# A nanobody against a Flavobacterium DUF3887 protein

The target, a DUF3887 domain-containing protein from Flavobacterium (possibly one domain of it): MKKVLLLWFLLVGFNMAFAQNQMQKNAIENFTIQYNNNDFDKIYESFSPKMQSAYSKKYYFSFFATVKKSRGSLLSVQLVDYSEKAQKSRAQYTGHFEYGSAIIRITMNAQNQIIGIYIKKENLL

The starting nanobody: QVQLVESGGGLVQAGGSLRLSCAASGFTVGTANMAWYRQAPGKEREWVAAISKREGITKYADSVKGRFTISRDNAKNTVYLQMNSLKPEDTAVYYCYVILTGIYWGQGTQVTVSA

The two are predicted to dock like this:
């Protein structure tokens, strides 16, 4: 336990001067697992109450199912922008799916809840 | 217990080639989405290449496209990264990565490309 934690601390510690916060790192890892496993209930449970009330649960499930049908599994993500302001954090990724790339942006509050999630087709230049 | 063990790193001159291996245990590589990431000193870990479960669809970061090839050998339960036309900016620790019911990383293997 301590040896494993020390190893991870050394690796993570070297990156902490430049890294997104751990809450956002956990969020994208959880999203990747949950999206790939069609655990849309678990994605929905990570939303703030306000975000849950913005659209029906059926709408959110249909959205993720549509992304899954068109893009397949999420194979990897690459962080391309990160910011924190006023107790909120925003991380933007290039998401590399089986059938194309998309921008993934996750906005979180200080209570470890997702308050915004965007998955948009990436425009190539 | 899921385990990933990278090997094949080393010192190589610019323009050279290396082949990295990721020996997997605790799962069958053909049933999982897998990837290579790399991390240079002082930088965030960045994605390099990915291979999808079953169909084996491959994707590459723009910086390595055309130079690197990800592949797998299900009989050896191993994923590979063939790195050709290496550049000094490819210098990093390279990590194997798998998405199962969780995300797992290998210990990493150092690649150093001298000018």
């Amino acid at each position: 336990m301590k040896k494993v934690l020390l190893l991870w601390f050394l690796l993570v510690g070297f990156n902490m001067a430049f890294a997104q916060n751990q809450m956002q790192k956990n969020a994208i890892e959880n999203f990747t697992i949950q999206y790939n496993n069609n655990d849309f209930d678990k994605i929905y449970e990570s939303f703030s109450p306000k975000m849950q009330s913005a659209y029906s649960k059926k709408y959110y499930f249909s959205f993720f199912a549509t992304v899954k049908k068109s893009r397949g599994s999420l194979l990897s993500v690459q962080l391309v922008d990160y910011s924190e302001k006023a107790q909120k954090s925003r991380a933007q990724y290039t998401g590399h799916f089986e059938y194309g790339s998309a921008i993934i942006r996750i906005t979180m509050n200080a209570q470890n809840q997702i308050i915004g999630i965007y998955i948009k087709k990436e425009n190539l230049l | 217990q899921v385990q990933l063990v990278e090997s094949g790193g080393g010192l190589v001159q610019a323009g050279g080639s290396l082949r990295l291996s990721c020996a997997a245990s605790g799962f069958t590589v053909g049933t999982a989405n897998m990837a290579w990431y790399r991390q240079a000193p002082g930088k965030e870990r960045e994605w390099v290449a990915a291979i999808s479960k079953r169909e084996g669809i491959t994707k590459y970061a723009d910086s390595v496209k055309g130079r690197f090839t990800i592949s797998r050998d299900n009989a050896k339960n191993t994923v590979y990264l063939q790195m050709n036309s290496l550049k000094p900016e490819d210098t990093a620790v390279y990590y194997c990565y798998v998405i199962l019911t969780g995300i797992y990383w290998g210990q990493g293997t150092q690649v150093t490309v001298s000018a």

The site combined a helical face of the target (Glu29, Thr32, Ile33, Asn36) with a strand running from Leu75 to Leu79 and a loop around Glu98. The binder's CDR3 met the helix, its CDR1 and CDR2 gathered around target Leu75, and its framework Tyr37 and Trp47 hydrogen-bonded to the strand. Numbering is sequential along each chain rather than by an antibody scheme.

All structures and binding effects here came from prediction, not measurement.

## CDR3 and the target helix

The first design changed binder Ala50 to Val and Ile99 to Thr, and was disfavored by the calculation. Ala50 had rested on target Leu75 and Ile99 on target Thr32. The variant had no reliable pose, so the effects of a larger side chain at 50 and a smaller one at 99 could not be separated.

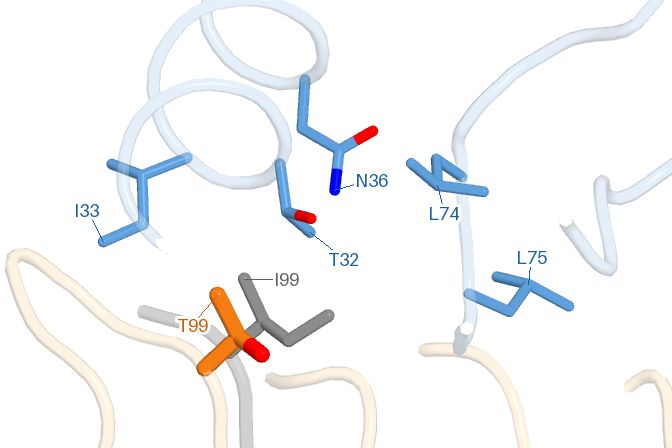
Ile99 to Thr near target Thr32, Ile33 and Asn36, with the old side chain gray, the new one orange and target residues blue. In every panel, a dashed line is a polar contact in that particular model; the text goes by what most predictions agree on, which may be fewer bonds.

Ile99 to Leu, with Thr101 to Ser, left the prediction about level. Leucine lay against target Ile33 and Asn36 instead of Thr32, while position 101 only grazed the helix either way. One hydrocarbon contact had apparently replaced another of similar worth.

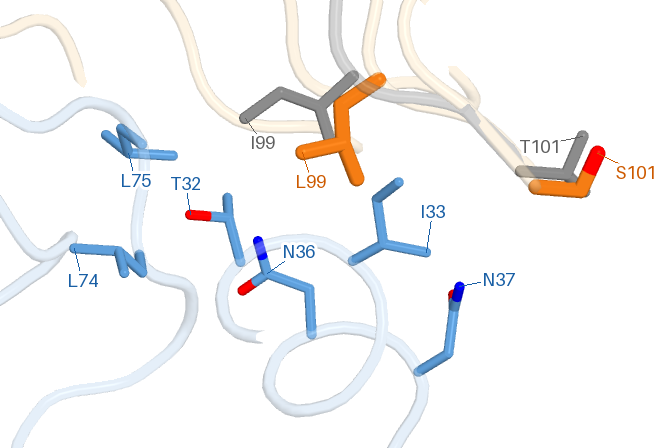
Ile99 to Leu and Thr101 to Ser, with target Thr32, Ile33, Asn36 and Asn37.

Ile99 to Gln, with Thr101 to Arg, outperformed in silico and became the current lead. Gln99 packed against target Ile33 and hydrogen-bonded to target Asn36 and the backbone of Leu74 and Leu75. An amide can both donate and accept hydrogen bonds, which isoleucine's side chain cannot. Arg101 hardly reached the target, making glutamine the likelier cause, though the edits came together.

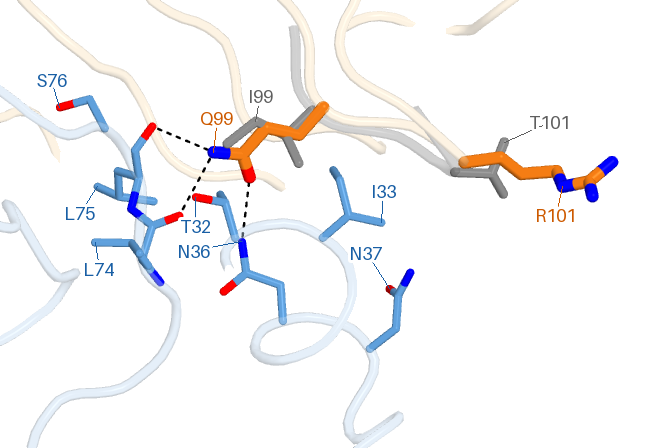
Ile99 to Gln and Thr101 to Arg, with target Ile33, Asn36, Leu74 and Leu75.

## Around target Leu75 and Glu98

The predicted effect of Asn33 to Leu and Gly102 to Phe was negative. Leu33 touched target Leu75 as asparagine had, and Phe102 found no lasting partner. Binder Glu44 gained a salt bridge to target Lys25, among other new contacts, but binder Tyr37 and Trp47 lost their hydrogen bonds to the target strand. That loss may have outweighed the gains.

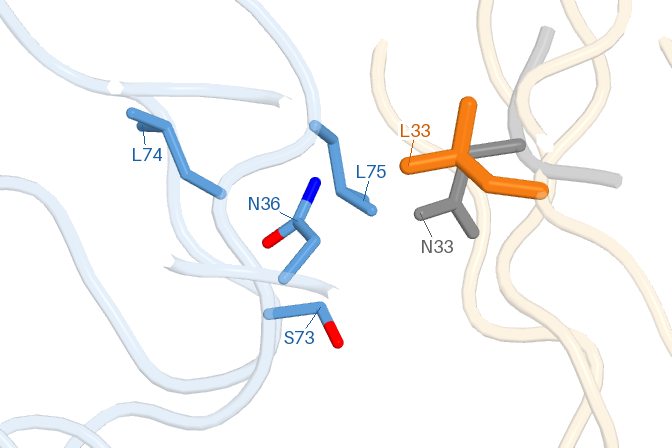
Asn33 to Leu, with target Asn36, Leu74 and Leu75.

A design carrying Lys59 to Tyr and Ile103 to Tyr came out far behind in the prediction. Lys59 had packed on target Glu98 and hydrogen-bonded to its backbone, while Ile103 had covered target Glu29 and Ile33. No dependable pose emerged, and either ring may have been too bulky.

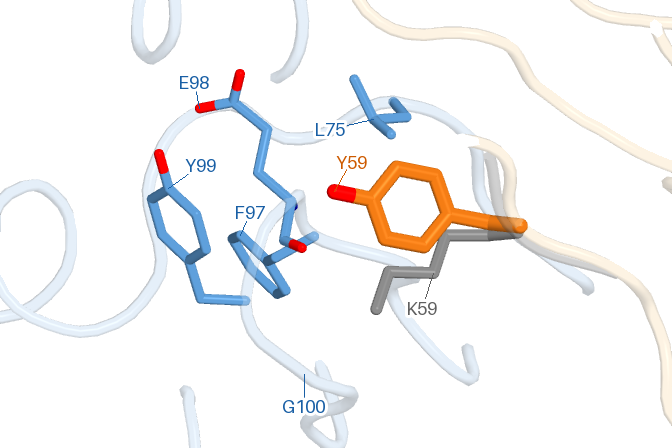
Lys59 to Tyr near target Leu75, Phe97 and Glu98, with the variant laid onto the earlier design's pose.

Glu55 to Gly and Leu100 to Thr together ranked about the same as the current lead. Glu55 had sat near the like charge of target Glu98 but had also hydrogen-bonded to target Tyr99. Glycine removed both interactions, which perhaps canceled out. Position 100 stayed at the margin.

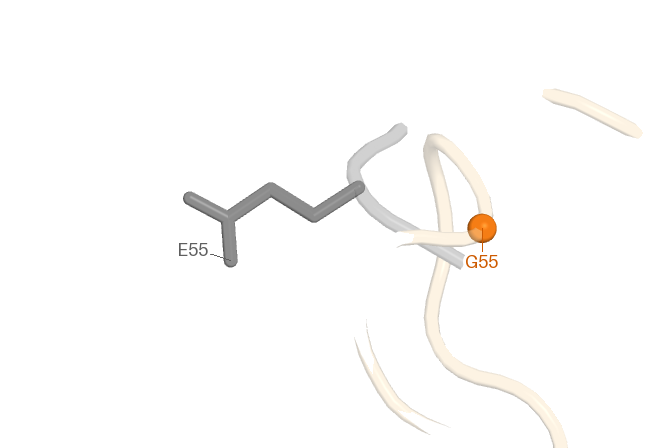
Glu55 to Gly, with the old binder laid onto the new pose and no target residue near enough to draw.

Ala50 to Thr, with Glu55 to Ser, was favored by the calculation, and both edits were carried forward. Thr50 kept the contact with target Leu75 and added a hydrogen bond to target Ser76, as suits a side chain with both a methyl and a hydroxyl. Ser55 made no steady contact but removed the like charge near target Glu98. Binder Glu44 also reached target Gln20 and Leu79, while binder Ser52 and Ile57 lost packing around Glu98. Since removing Glu55 had not helped in the previous design, threonine seemed the likelier contributor.

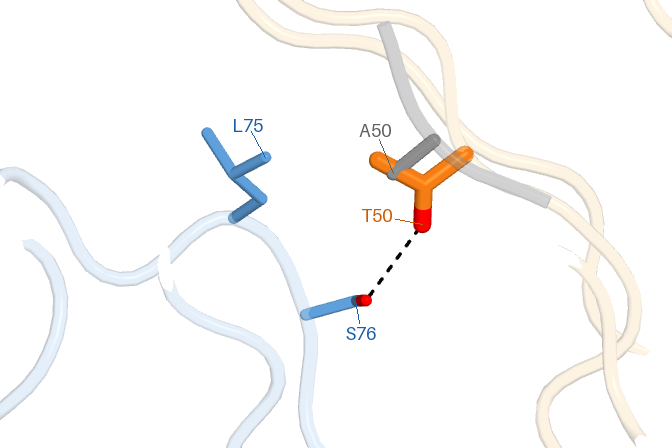
Ala50 to Thr, with target Leu75 and Ser76.

## Between the helix and the strand

Reverting Thr50 to Ala and Gln99 to Ile underperformed by a wide margin in silico. Ala50 still touched target Leu75 and Ile99 returned to target Thr32, but the hydrogen bonds from both side chains disappeared, as did binder Glu44's contacts with target Gln20 and Leu79. Packing alone seemed a poor substitute at this pair of positions.

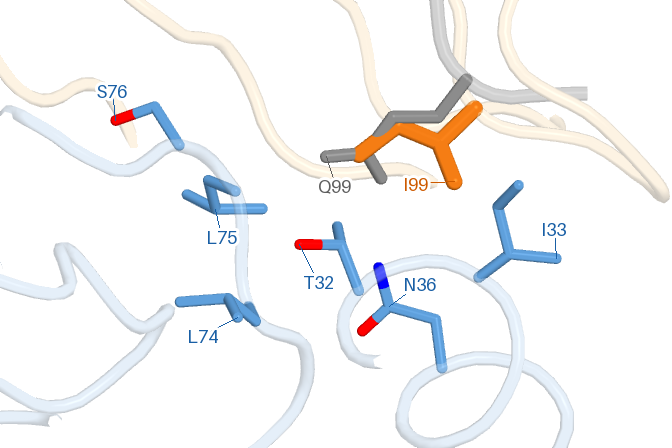
Gln99 to Ile, with target Thr32, Asn36, Leu74 and Leu75.

With Leu100 to Tyr and Gly102 to Ile, the design ranked higher and became the current lead. Both positions only brushed target Ile33, before and after, and contact with target Thr32 passed from binder Ile103 to Gln99. These contacts did not explain the gain, although replacing a flexible glycine might have steadied CDR3.

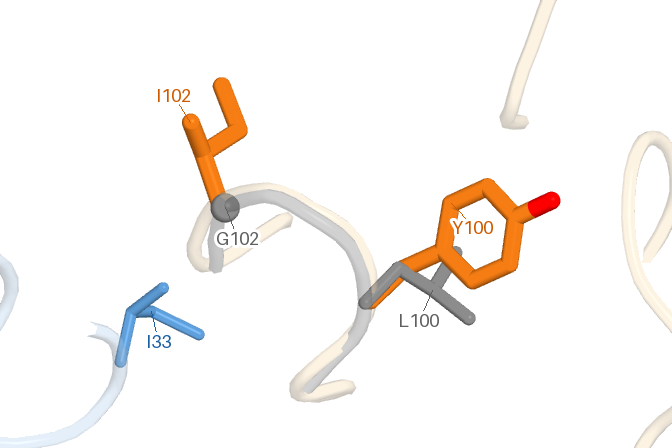
Leu100 to Tyr and Gly102 to Ile, with target Ile33.

Ser52 to Pro, with Gln99 to Leu, was strongly disfavored by the calculation. The variant could not be placed with confidence. Leucine could not supply glutamine's hydrogen bonds, and proline may have distorted CDR2 where Ser52 had met target Leu75.

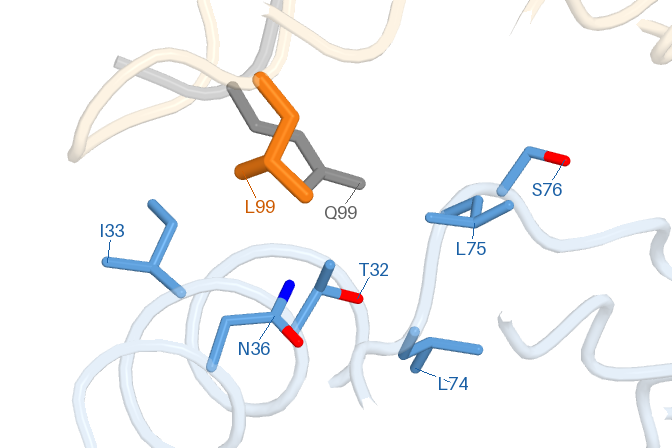
Gln99 to Leu, with target Thr32, Ile33, Asn36 and Leu75.

The predicted effect of Ile57 to Gln and Arg101 to Thr was roughly neutral, and neither was kept. Where isoleucine had only skimmed target Glu98, Gln57 hydrogen-bonded to its backbone, and position 101 remained peripheral. However, binder Asn33, Lys59 and Gln99 each lost some packing, possibly offsetting the new bond.

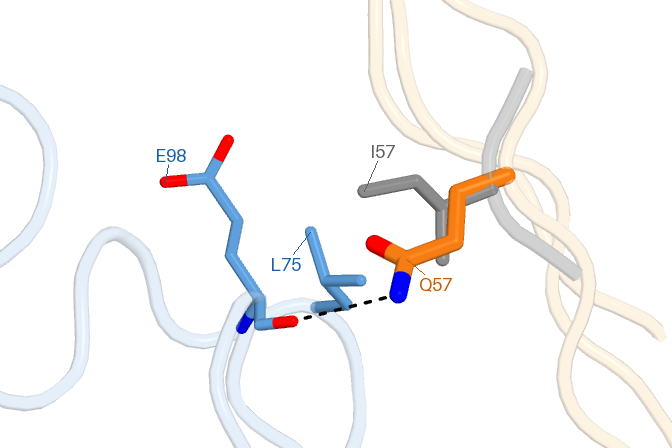
Ile57 to Gln, with target Leu75 and Glu98.

Gln99 to Ile, paired with Ile102 to Arg, ranked far lower. Ile99 packed only on target Leu75, giving up the helix contacts and the hydrogen bonds to target Asn36, Leu74 and Leu75. Arg102 scarcely touched the target, so the contacts pointed to position 99, though an effect on loop shape remained possible.

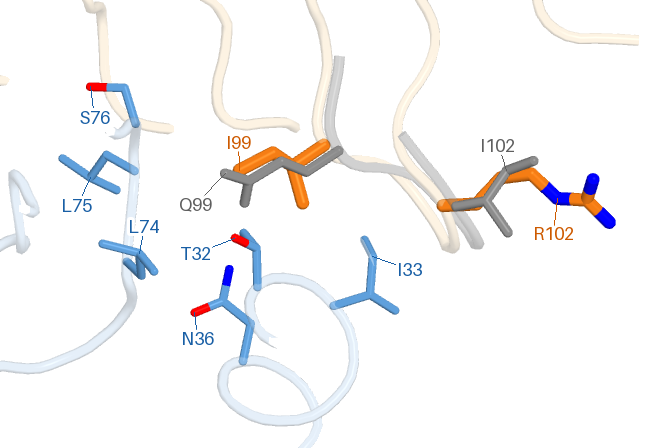
Gln99 to Ile and Ile102 to Arg, with target Thr32, Ile33, Asn36 and Leu75.

## The CDR3 flanks and CDR2

The design with Thr50 to Ile and Ile103 to Met came out far behind in the prediction, without a trustworthy pose. Isoleucine lacked the hydroxyl that had reached target Ser76, and methionine put a more flexible chain where Ile103 had met target Glu29 and Ile33. Either could have been costly.

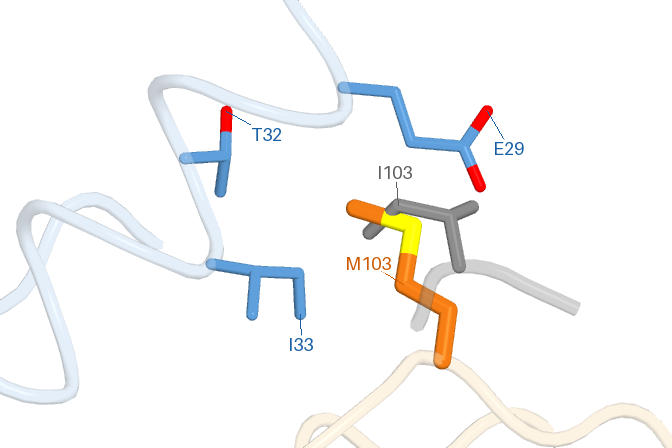
Ile103 to Met, with target Glu29, Thr32 and Ile33.

For Tyr97 to Asn with Arg101 to Tyr, the predicted effect was strongly negative. No reliable pose was found. Tyr97 had only grazed target Thr32 and Leu75, and Arg101 target Ile33, so direct contacts explained little. The ring at 97 may have supported the binder's own structure.

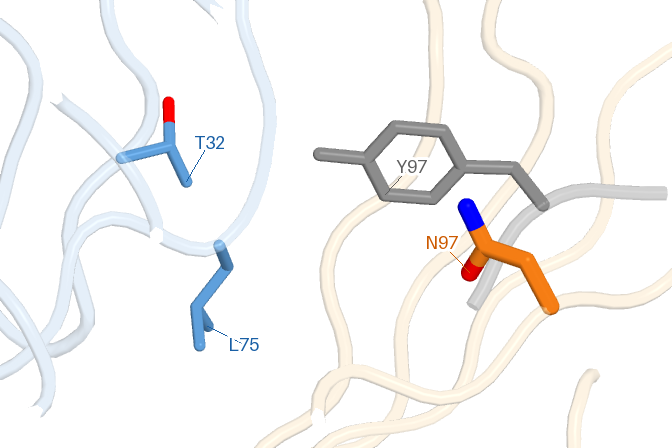
Tyr97 to Asn, with target Thr32 and Leu75.

Thr50 to Ala and Gln99 to Ile, now made with Tyr100 and Ile102 present, again ranked far lower. This time the complex had no confident arrangement. The newer CDR3 residues apparently could not compensate for removing the side chains that had bonded to target Ser76, Asn36 and the nearby backbone.

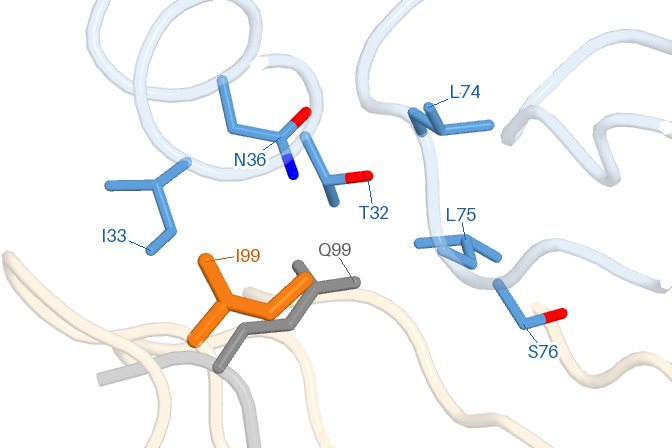
Gln99 to Ile, with target Asn36, Leu74, Leu75 and Ser76.

Asn33 to Tyr and Lys59 to Phe underperformed badly in silico, leaving the pose uncertain. Both original residues had touched target Leu75, and Lys59 had also lain against target Glu98 and bonded to the backbone of target Phe97. Phenylalanine offered neither a hydrogen-bond donor nor a positive charge, and the rings may have crowded the leucine.

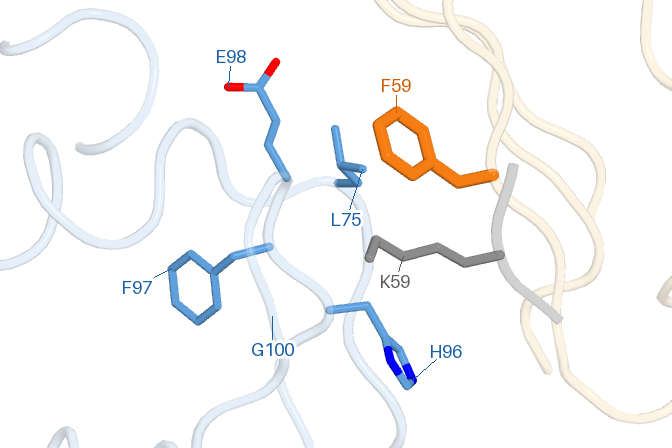
Lys59 to Phe, with target Leu75, Phe97 and Glu98.

The calculation strongly disfavored Ser52 to Asn with Arg101 to Met. Asn52 kept the contact with target Leu75 and added a hydrogen bond to target Glu98, while Met101 stayed at the edge. Binder Lys59 lost its bond to the backbone of target Phe97, but that exchange did not readily explain so large a drop.

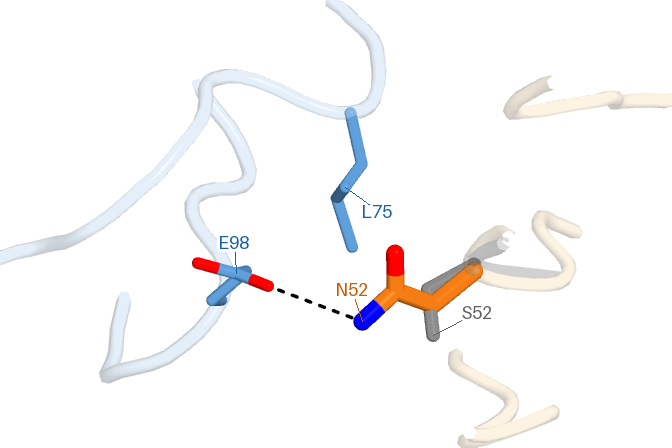
Ser52 to Asn, with target Leu75 and Glu98.

Thr50 to Asn, with Ile103 to Trp, came out far behind in the prediction. No dependable pose was obtained. Asparagine, though polar, may not have matched threonine's fit against target Leu75 and Ser76, and tryptophan may have been too large for the spot beside target Glu29 and Ile33.

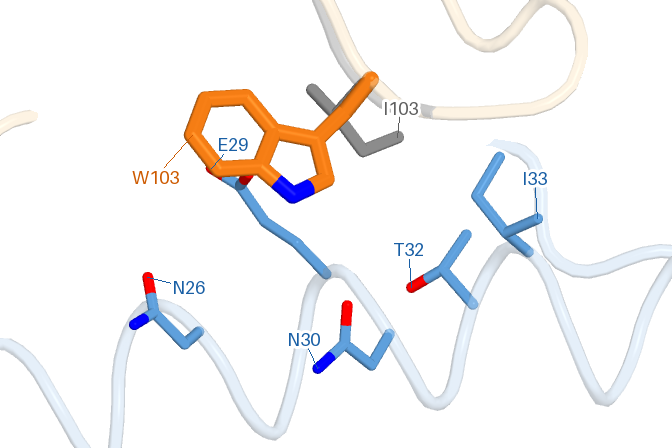
Ile103 to Trp near target Glu29, Thr32 and Ile33, with the variant laid onto the earlier design's pose.

## The whole interface

The best design carried Ala50 to Thr, Glu55 to Ser, Ile99 to Gln, Leu100 to Tyr, Thr101 to Arg and Gly102 to Ile. It ranked far higher than the start, with a confidently predicted interface.

Its sequence: QVQLVESGGGLVQAGGSLRLSCAASGFTVGTANMAWYRQAPGKEREWVATISKRSGITKYADSVKGRFTISRDNAKNTVYLQMNSLKPEDTAVYYCYVQYRIIYWGQGTQVTVSA

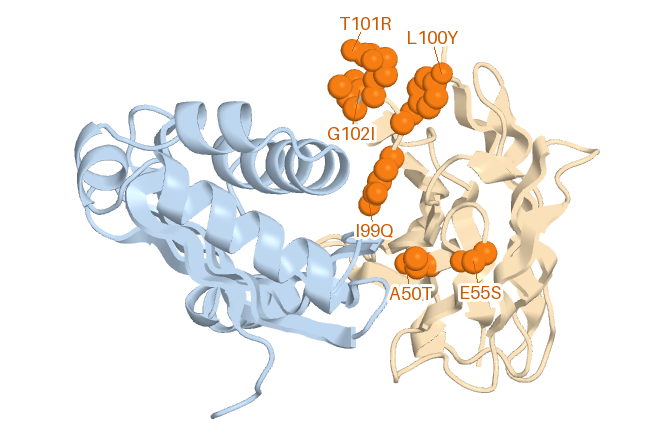
The final complex, with the target pale blue, the binder pale orange and the side chains that differ from the start as orange spheres.

The predictions favored side chains that both packed and hydrogen-bonded near target Leu75. Binder Gln99 linked the helix to the backbone of target Leu74 and Leu75, and binder Thr50 touched that same Leu75 while bonding to target Ser76. Around them, binder Asn33 and Ser52 met target Leu75, Lys59 lay along target Glu98, and Ile103 covered the helix. In the framework, Tyr37, Glu44 and Trp47 held the strand, and Trp105 bonded to target Glu29.

Binder positions 55 and 100 to 102 made little direct contact, although Tyr100 and Ile102 were favored as a pair. The predictions argued against replacing Gln99 with a hydrocarbon, replacing Thr50, Ser52 or Tyr97, placing aromatic rings at 33, 59 or 103, and disturbing the framework's bonds to the strand. Because every edit came with a partner, these preferences were inferences from pairs. Added hydrogen bonds accompanied predicted gains at 50 and 99, but not at 52 or 57, where other contacts were lost along the way.